Biochemist: Which surface of the target does this binder cover?

Structural biologist: The target is a NUDIX hydrolase from Arthrobacter, and the binder, a nanobody, covers a patch of loops, strands and a short stretch of helix. Every structure and binding effect we discuss is computed, not measured.

Biochemist: The target sequence is: MTEAVLAATVVLLRDAPGGLEVLLLQRPAQARAFAGAWVFPGGKVDPEDFGPGEHDPNDGGASPERELLAARRAGVRETWEETGLRMNVDELAQLSVWIPGPHVPRRFRTLFFVAAAPSPEQPIVLNVGELEDYAWLHPETALARHGAGTMTLAPPTWVTLHWLSHCADTATALGQVRTGQPEVFQSRLREDADGRQFVLWPGDADYDDAGRGADPQARHRLEVTSLPWAYERNLGDWPRYFAAEPPATL

The starting nanobody is: QVQLVESGGGLVQAGGSLRLSCAASGYTFLIYAMGWFRQAPGKEREGVAAMNINSGRTLYADSVKGRFTISRDKGKNTVYLQMDSLKPEDTATYYCAARSLLSEFGTTPQWGQGTQVTVSS

A model of the two together, with the target as the first chain:
């Protein structure tokens, strides 16, 4: 298994009539038959995103604090390169960390940040060499299009949109991020005996194969067998309406 | 990692039919699209048919529309290419391709090894 590459993703928010909107970018299709996925701005952390002395490949890389700062710089750089929007590193609030399972061939350890867009009137100058389209969408609209099969989303993008669909505005979303702790999504892929397919996250009853001592009612999972996807979470500090169904009662 | 295995190629006379299969194995979770490409000797590889396997939406090259049908077996992560009214111009190596959502930054399509289709006049 190759070590995961550090990356940054910036969830840009604005308030609009009808509620909160988020910026999504469409990656280019390799052929018209394989329409590109919609993603937030972001990309790999480059060596230049570290300051002098912050990264030593001969001394185990960088500390978590230095990695976080490099990821913030990468997020700002990638946002500008992809969209022309200019941000400062201190405007990015860390939402989550996404760690793919060991079997994923292109493994990115991605730090997710949330920020208010610099101005709702600033034009998007899309990098057409790297991106095909963009849209400001209500999170619920993006999720509905995904459920109908007309918008392709990866699980980190989907889960983030699901959270945002319960936020009334940018201030609410940023307030939750700033008063909480960054969530770690270390993904594990599972298929059950009935052929249902899941992405599990820490704390789920089936997350560890041993299963010993775990609360059998604990859920943090995304069922991805078919559309629409179903998210179930009944643990942690996140509001319960992120769960697809209520927790079971004894 | 996803592995793709094509089958069903062969020799057939013009006007005949063949059915190609592509079975995906390994980490097939989150495959969202599968399709068929072909390459004749001396030509570039071209798309033939594709399907979004979650929505069932399909796309065909103009040269095969009405003659070829892509379909799937949802339970086995298998797609098929039914090729009817075959012409000598359809002679090519046919490749299965898949894309998955295992990384938020996307991946290059993964390819099968190919199966030969030869249409004699």
């Amino acid at each position: 298994m190759t070590e995961a590459v550090l990356a940054a993703t910036v969830v840009l928010l604005r308030d609009a009539p009808g509620g909160l909107e988020v910026l999504l970018l469409q990656r280019p299709a390799q052929a018209r038959a394989f329409a590109g996925a919609w993603v937030f701005p972001g990309g790999k952390v480059d060596p230049e995103d570290f300051g002098p002395g912050e990264h030593d490949p001969n001394d185990g890389g960088a500390s978590p604090e230095r990695e976080l700062l490099a990821a913030r710089r990468a997020g700002v750089r990638e946002t500008w390169e992809e969209t022309g929007l200019r941000m400062n590193v201190d405007e990015l609030a860390q939402l989550s960390v996404w760690i793919p399972g060991p079997h994923v061939p292109r493994r990115f350890r991605t730090l997710f940040f949330v920020a208010a867009a610099p101005s709702p009137e600033q034009p998007i100058v899309l990098n057409v060499g790297e991106l095909e389209d963009y849209a400001w969408l209500h999170p619920e609209t993006a999720l509905a299009r995904h459920g109908a099969g007309t918008m392709t989303l990866a699980p980190p993008t989907w889960v983030t949109l699901h959270w945002l669909s319960h936020c009334a505005d940018t201030a609410t979303a940023l307030g939750q991020v700033r008063t909480g702790q960054p969530e770690v999504f270390q993904s594990r892929l599972r298929e059950d005996a009935d052929g249902r397919q899941f992405v599990l996250w820490p704390g789920d009853a089936d997350y560890d194969d041993a299963g010993r001592g775990a609360d059998p009612q604990a859920r943090h999972r995304l069922e991805v067998t078919s559309l629409p996807w179903a998210y179930e979470r009944n643990l942690g500090d996140w509001p319960r309406y992120f769960a697809a169904e209520p927790p079971a009662t004894l | 990692q996803v592995q793709l295995v094509e089958s069903g190629g062969g020799l057939v006379q013009a006007g005949g039919s063949l059915r190609l299969s592509c079975a995906a194995s390994g980490y097939t979770f989150l495959i969202y699209a599968m399709g068929w490409f072909r390459q004749a000797p001396g030509k570039e590889r071209e798309g033939v048919a594709a399907m979004n396997i979650n929505s069932g939406r399909t796309l065909y090259a103009d040269s095969v529309k009405g003659r070829f049908t892509i379909s799937r077996d949802k339970g086995k992560n298998t797609v098929y290419l039914q090729m009817d009214s075959l012409k000598p111009e359809d002679t090519a190596t046919y490749y299965c391709a898949a894309r998955s959502l295992l990384s938020e930054f996307g991946t290059t399509p993964q390819w099968g090894q190919g199966t030969q289709v030869t249409v004699s006049s």

Numbering is sequential along each chain, with no antibody scheme, and mutations are always in the binder. The first mutant is Phe29Ile/Ala33Val, in CDR1. Phe29 rests on target Leu189, Arg190, Glu191 and Gln197, and binder Ala33 on target Phe34. Do we lose affinity?

Structural biologist: No, predicted affinity is kept. Ile29 retains target Leu189 and Gln197 and reaches Phe198 and Val224, while Val33 only grazes the target's Ala33. The contacts seem to be traded evenly, and the start remains our working design.

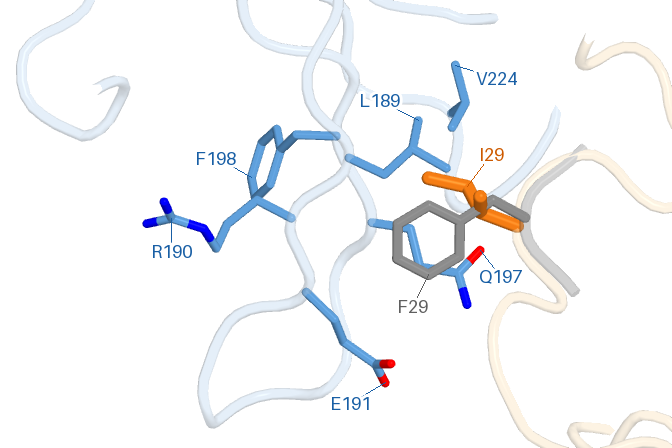
Phe29Ile near target Leu189, Gln197 and Val224, with the old side chain gray, the new one orange and target residues blue. In every panel, a dashed line is a polar contact in that particular model; some don't hold up in repeat predictions, and the text doesn't count them.

Biochemist: Next is Leu30Ser/Arg99Glu/Glu104Leu/Thr108Glu. Leu30 lies against target Pro155, Val224 and Trp229. In CDR3, Arg99 meets target Phe34, Glu104 skims target Thr110, Phe112 and Pro156, and Thr108 has no lasting contact. Is the binder improved?

Structural biologist: It appears not; predicted binding hardly changes. Leu104 settles against target Thr110, Phe112 and Pro156, Glu108 forms a salt bridge with target Arg106, and Glu99 stays on target Phe34. But Ser30 loses its contacts, so gains and losses may cancel. We keep the start.

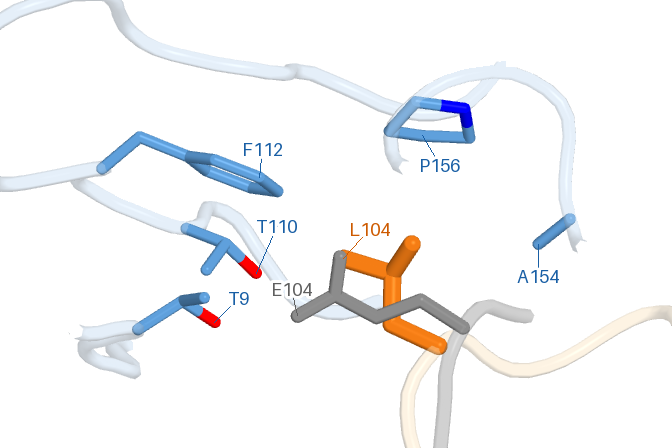
Glu104Leu with target Thr110, Phe112 and Pro156.

Biochemist: Leu30Ala/Ser55Gly shortens that same leucine and removes a CDR2 side chain touching target Gly149. My claim is that it binds about as well as the working design. True or false?

Structural biologist: False; it is predicted to bind worse, so it is dropped. No reliable pose emerges. Alanine may be too short to fill the leucine's hydrophobic site, though Gly55 could contribute too.

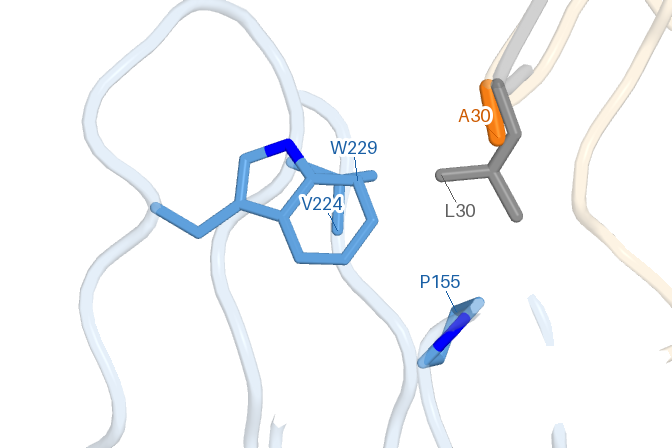
Leu30Ala with target Pro155, Val224 and Trp229.

Biochemist: If we make just Glu104Leu/Thr108Glu, at those two loosely engaged CDR3 positions, do we lose affinity?

Structural biologist: No, the prediction is that we gain it, and this becomes the working design. Leu104 again packs against target Thr110, Phe112 and Pro156, a largely nonpolar pocket that should suit leucine better than a charged carboxylate. Glu108 only brushes target Gln30, without the salt bridge, so I suspect the leucine, though the two are never separated. The comparison also suggests that Leu30Ser/Arg99Glu cancels this benefit in the earlier mutant.

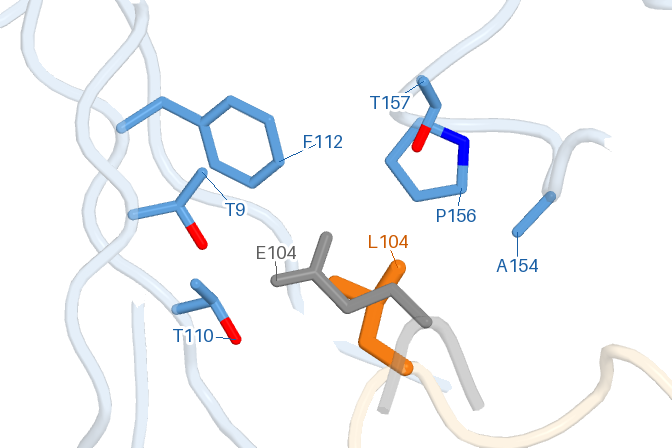
Glu104Leu among target Thr110, Phe112, Ala154 and Pro156.

Biochemist: Now Leu30Asn/Met34Ile. Leu30 still sits on target Pro155, Val224 and Trp229, and Met34 is at the edge of target Phe34. Is that an improvement?

Structural biologist: It appears not; modelled binding worsens. The pose shifts, and Asn30 makes hydrogen bonds with target Gln197 and Val224 but leaves Pro155 and Trp229. Ile34 remains peripheral. Polar contacts may not repay the lost hydrophobic packing here, and the working design stays.

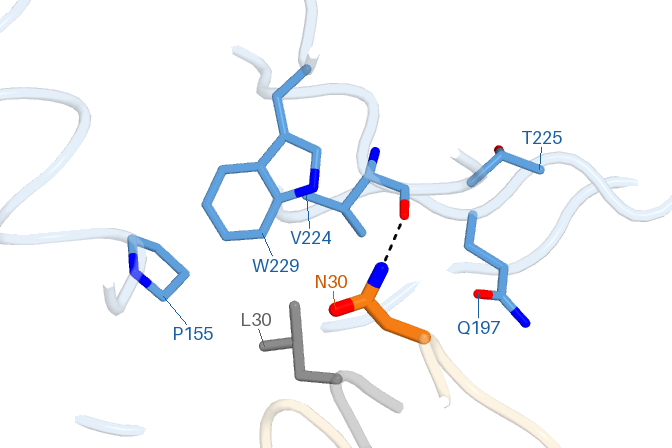
Leu30Asn with target Pro155, Gln197, Val224 and Trp229.

Biochemist: Consider Ile31Asn/Ile53Leu/Asn54Gln/Phe105His. Neither isoleucine has a stable contact, Asn54 touches target Leu227, and Phe105 lies against target Ala7, Gly42, Gly43, Phe108 and Thr110. I claim binding is about equal. True or false?

Structural biologist: False; this mutant is predicted to bind better and becomes the working design. The longer Gln54 keeps target Leu227 and hydrogen-bonds to Trp229 and the Val224 backbone. His105 keeps a ring against target Phe108 and adds a hydrogen bond to Thr110. Asn31 makes only glancing contact, and Leu53 none that lasts. The pose also shifts, bringing binder Leu102 onto target Pro155 and Val224. The new hydrogen bonds plausibly help, but no single mutation can take the credit.

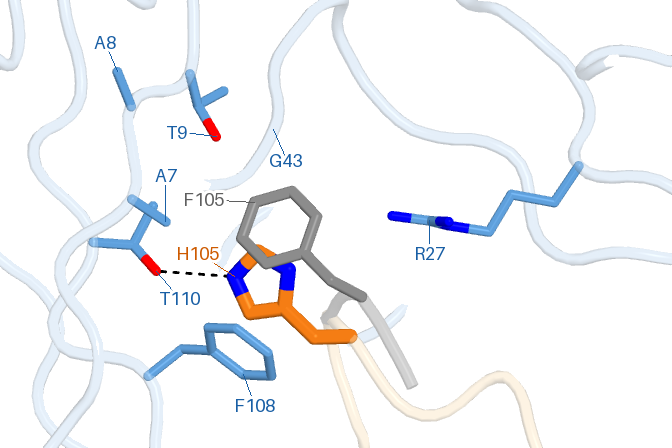
Phe105His with target Ala7, Phe108 and Thr110.

Biochemist: Gly35, in CDR1, is just within reach of target Phe34, and Leu104 fills its pocket at target Thr110, Phe112, Ala154 and Pro156. Does Gly35Ile/Leu104Val cost affinity?

Structural biologist: Yes, predicted affinity falls sharply, and we drop it. Val104 reaches only target Pro156, and Ile35 finds no steady partner. The binder moves, so that its Phe37 leaves target Phe34 and its Gln54 loses the bond to target Val224. Valine is probably too short, and isoleucine may crowd the space that glycine leaves.

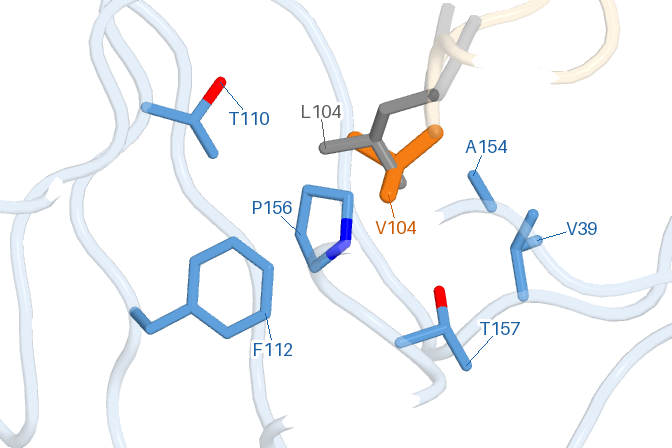
Leu104Val with target Thr110, Phe112, Ala154 and Pro156.

Biochemist: Then Gly35Met/Gln54Gly/Leu59Phe/Leu102Val. Gly35 borders target Phe34, Gln54 bonds to target Val224 and Trp229, Leu59 touches the target's Ala33, and Leu102 nestles against target Pro155, Val224 and Trp229. Is the binder improved?

Structural biologist: It appears not; predicted binding is far worse, so this is set aside. The model gives no trustworthy placement to inspect. Glycine cannot make glutamine's side-chain hydrogen bonds and valine has less reach than leucine, but any of these mutations could be responsible.

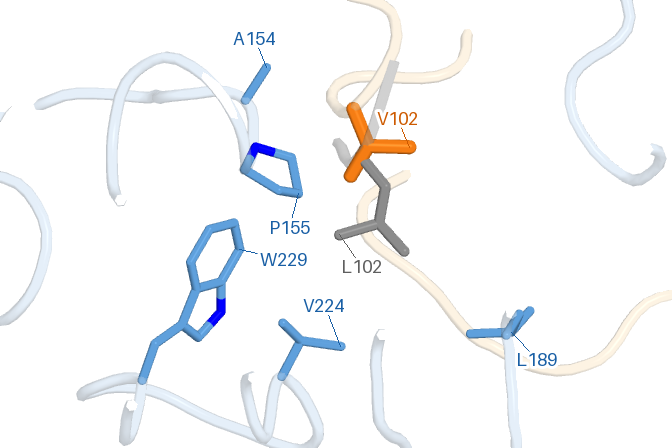
Leu102Val with target Pro155, Val224 and Trp229.

Biochemist: Gly35Phe/Arg57Leu changes that glycine beside target Phe34, plus a CDR2 arginine resting on target Thr150. Is it true that this binds about like the working design?

Structural biologist: No, it is expected to bind worse and is not kept. Phe35 does contact target Ala33 and Phe34, but the pose shifts, binder Phe37 loses target Phe34, and Gln54 loses its hydrogen bonds. Leu57 has no regular contact. The added ring seems to displace existing packing, although losing the arginine may also matter.

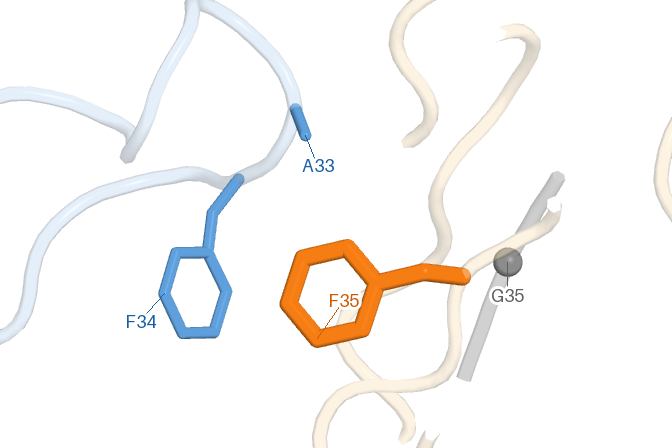
Gly35Phe with target Ala33 and Phe34.

Biochemist: What about Arg99Phe/Leu104Val? Arg99 lies on target Phe34, and Leu104 is in the pocket by target Phe112. Do we lose affinity?

Structural biologist: Yes, a great deal in the prediction, so the working design stands. Phe99 meets target Gln30 instead of Phe34, Val104 again holds only target Pro156, and Gln54 loses its hydrogen bonds as the binder shifts. Both valine mutants underfill the pocket, which points to side-chain reach, though each carries another mutation.

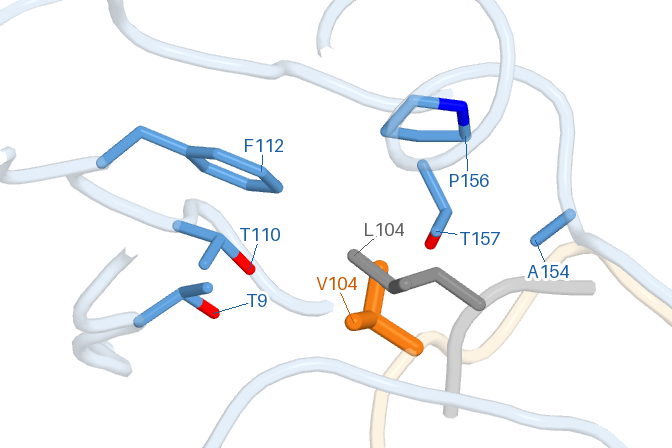
Leu104Val with target Thr110, Phe112 and Pro156.

Biochemist: Arg57Ser/Leu104Pro alters the arginine on target Thr150 and the same pocket leucine. Does it improve the binder?

Structural biologist: It appears not; computed binding worsens, and it is dropped. Pro104 keeps target Thr110, Phe112 and Pro156 but not Ala154, and Ser57 loses contact. In the shifted pose, binder Leu102 comes off target Pro155. Proline may partly fill the pocket while constraining the loop, or the missing arginine may be the cost.

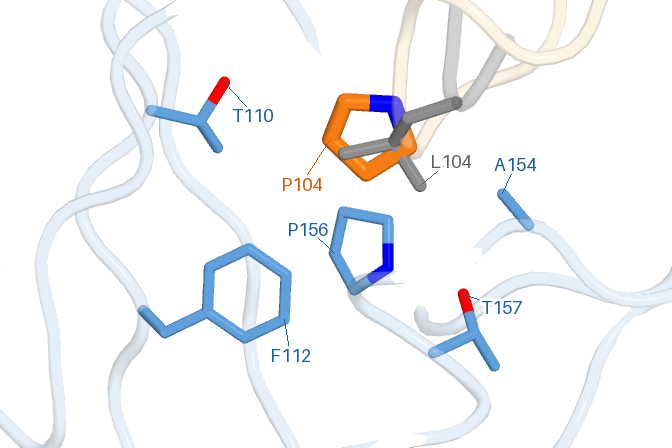
Leu104Pro with target Thr110, Phe112, Ala154 and Pro156.

Biochemist: Take Ala33Arg/Leu101Val/Leu102Ser/Ser103Gly. Binder Ala33 touches target Phe34, Leu102 sits on target Pro155, Val224 and Trp229, and Leu101 and Ser103 lightly contact the area around target Ala154. I claim about equal binding. True or false?

Structural biologist: False; it is predicted to bind much worse and is not carried forward. The pose is too uncertain for contacts to explain this. Stripping hydrophobic bulk from CDR3 is a plausible cause, as is fitting a long arginine where alanine sits.

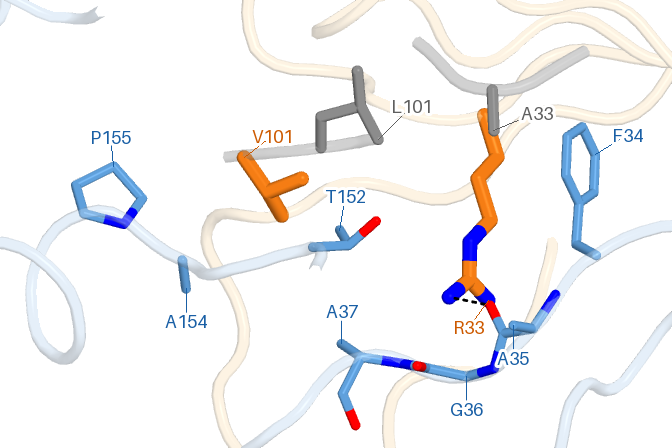
Leu101Val and Ala33Arg with target Phe34, Ala35, Thr152 and Ala154.

Biochemist: In the working design, Leu30 now just grazes target Thr225, while binder Ala33 is against target Phe34. If we make Leu30Asn/Ala33Glu, do we lose affinity?

Structural biologist: No, we gain predicted affinity, and this is the new working design. Glu33 keeps the contact with target Phe34 and hydrogen-bonds to the backbone of target Ala35, which may explain the gain, though it is not tested alone. Asn30 likewise only grazes target Thr225. Replacing Leu30 is probably tolerable now because binder Leu102 occupies its former hydrophobic site.

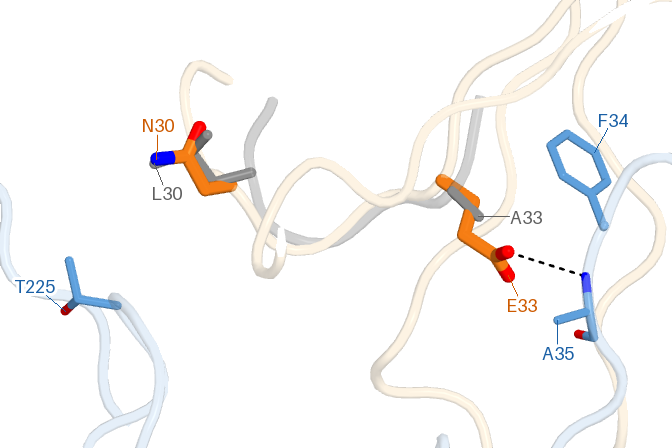
Ala33Glu and Leu30Asn with target Phe34, Ala35 and Thr225.

Biochemist: Ser55 touches target Gly149, and Leu102 contacts target Pro155, Leu189, Val224 and Trp229. Is the binder improved by Ser55Thr/Leu102Thr?

Structural biologist: It appears not; predicted binding worsens greatly. Thr55 keeps target Gly149 and adds Leu227, but Thr102 retains only target Pro155, and binder Asn31 loses a hydrogen bond to target Gln197. A short, polar side chain probably leaves that hydrophobic site poorly filled. The working design is unchanged.

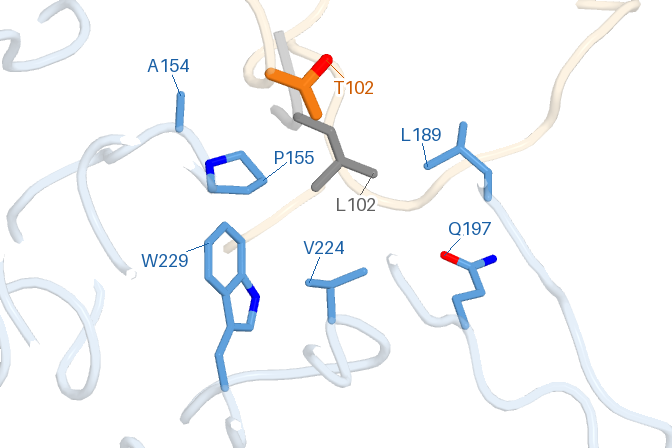
Leu102Thr with target Pro155, Leu189, Val224 and Trp229.

Biochemist: Which design is best overall?

Structural biologist: The one carrying Leu30Asn/Ile31Asn/Ala33Glu/Ile53Leu/Asn54Gln/Glu104Leu/Phe105His/Thr108Glu. It is predicted to bind far better than the start, with moderate confidence in the modelled interface. Its sequence is: QVQLVESGGGLVQAGGSLRLSCAASGYTFNNYEMGWFRQAPGKEREGVAAMNLQSGRTLYADSVKGRFTISRDKGKNTVYLQMDSLKPEDTATYYCAARSLLSLHGTEPQWGQGTQVTVSS

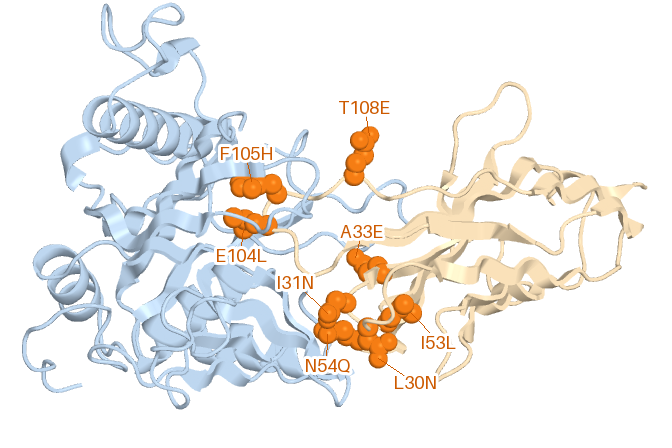
The final complex, with the target pale blue, the binder pale orange and side chains that differ from the start as orange spheres.

Biochemist: So what does this target want from a binder?

Structural biologist: The predictions favor leucine in two hydrophobic sites: binder position 104 against target Thr110, Phe112, Ala154 and Pro156, and position 102 against target Pro155, Leu189, Val224 and Trp229. They also favor enclosing target Phe34 with the binder's Glu33, Phe37, Ala50, Ala97, Arg99 and Pro109.

Around that packing, they favor polar side chains that can reach a partner: Gln54 to target Trp229 and the Val224 backbone, His105 to target Thr110, Asn31 to target Gln197, Glu33 and Arg99 to the target's Ala35 backbone, and Arg57 to its Gly149 backbone.

They argue against shortening either leucine, adding bulk at Gly35, replacing Arg57, or removing Leu30 while it still fills a hydrophobic site. Because every mutant combines mutations, these preferences for individual positions remain inferences.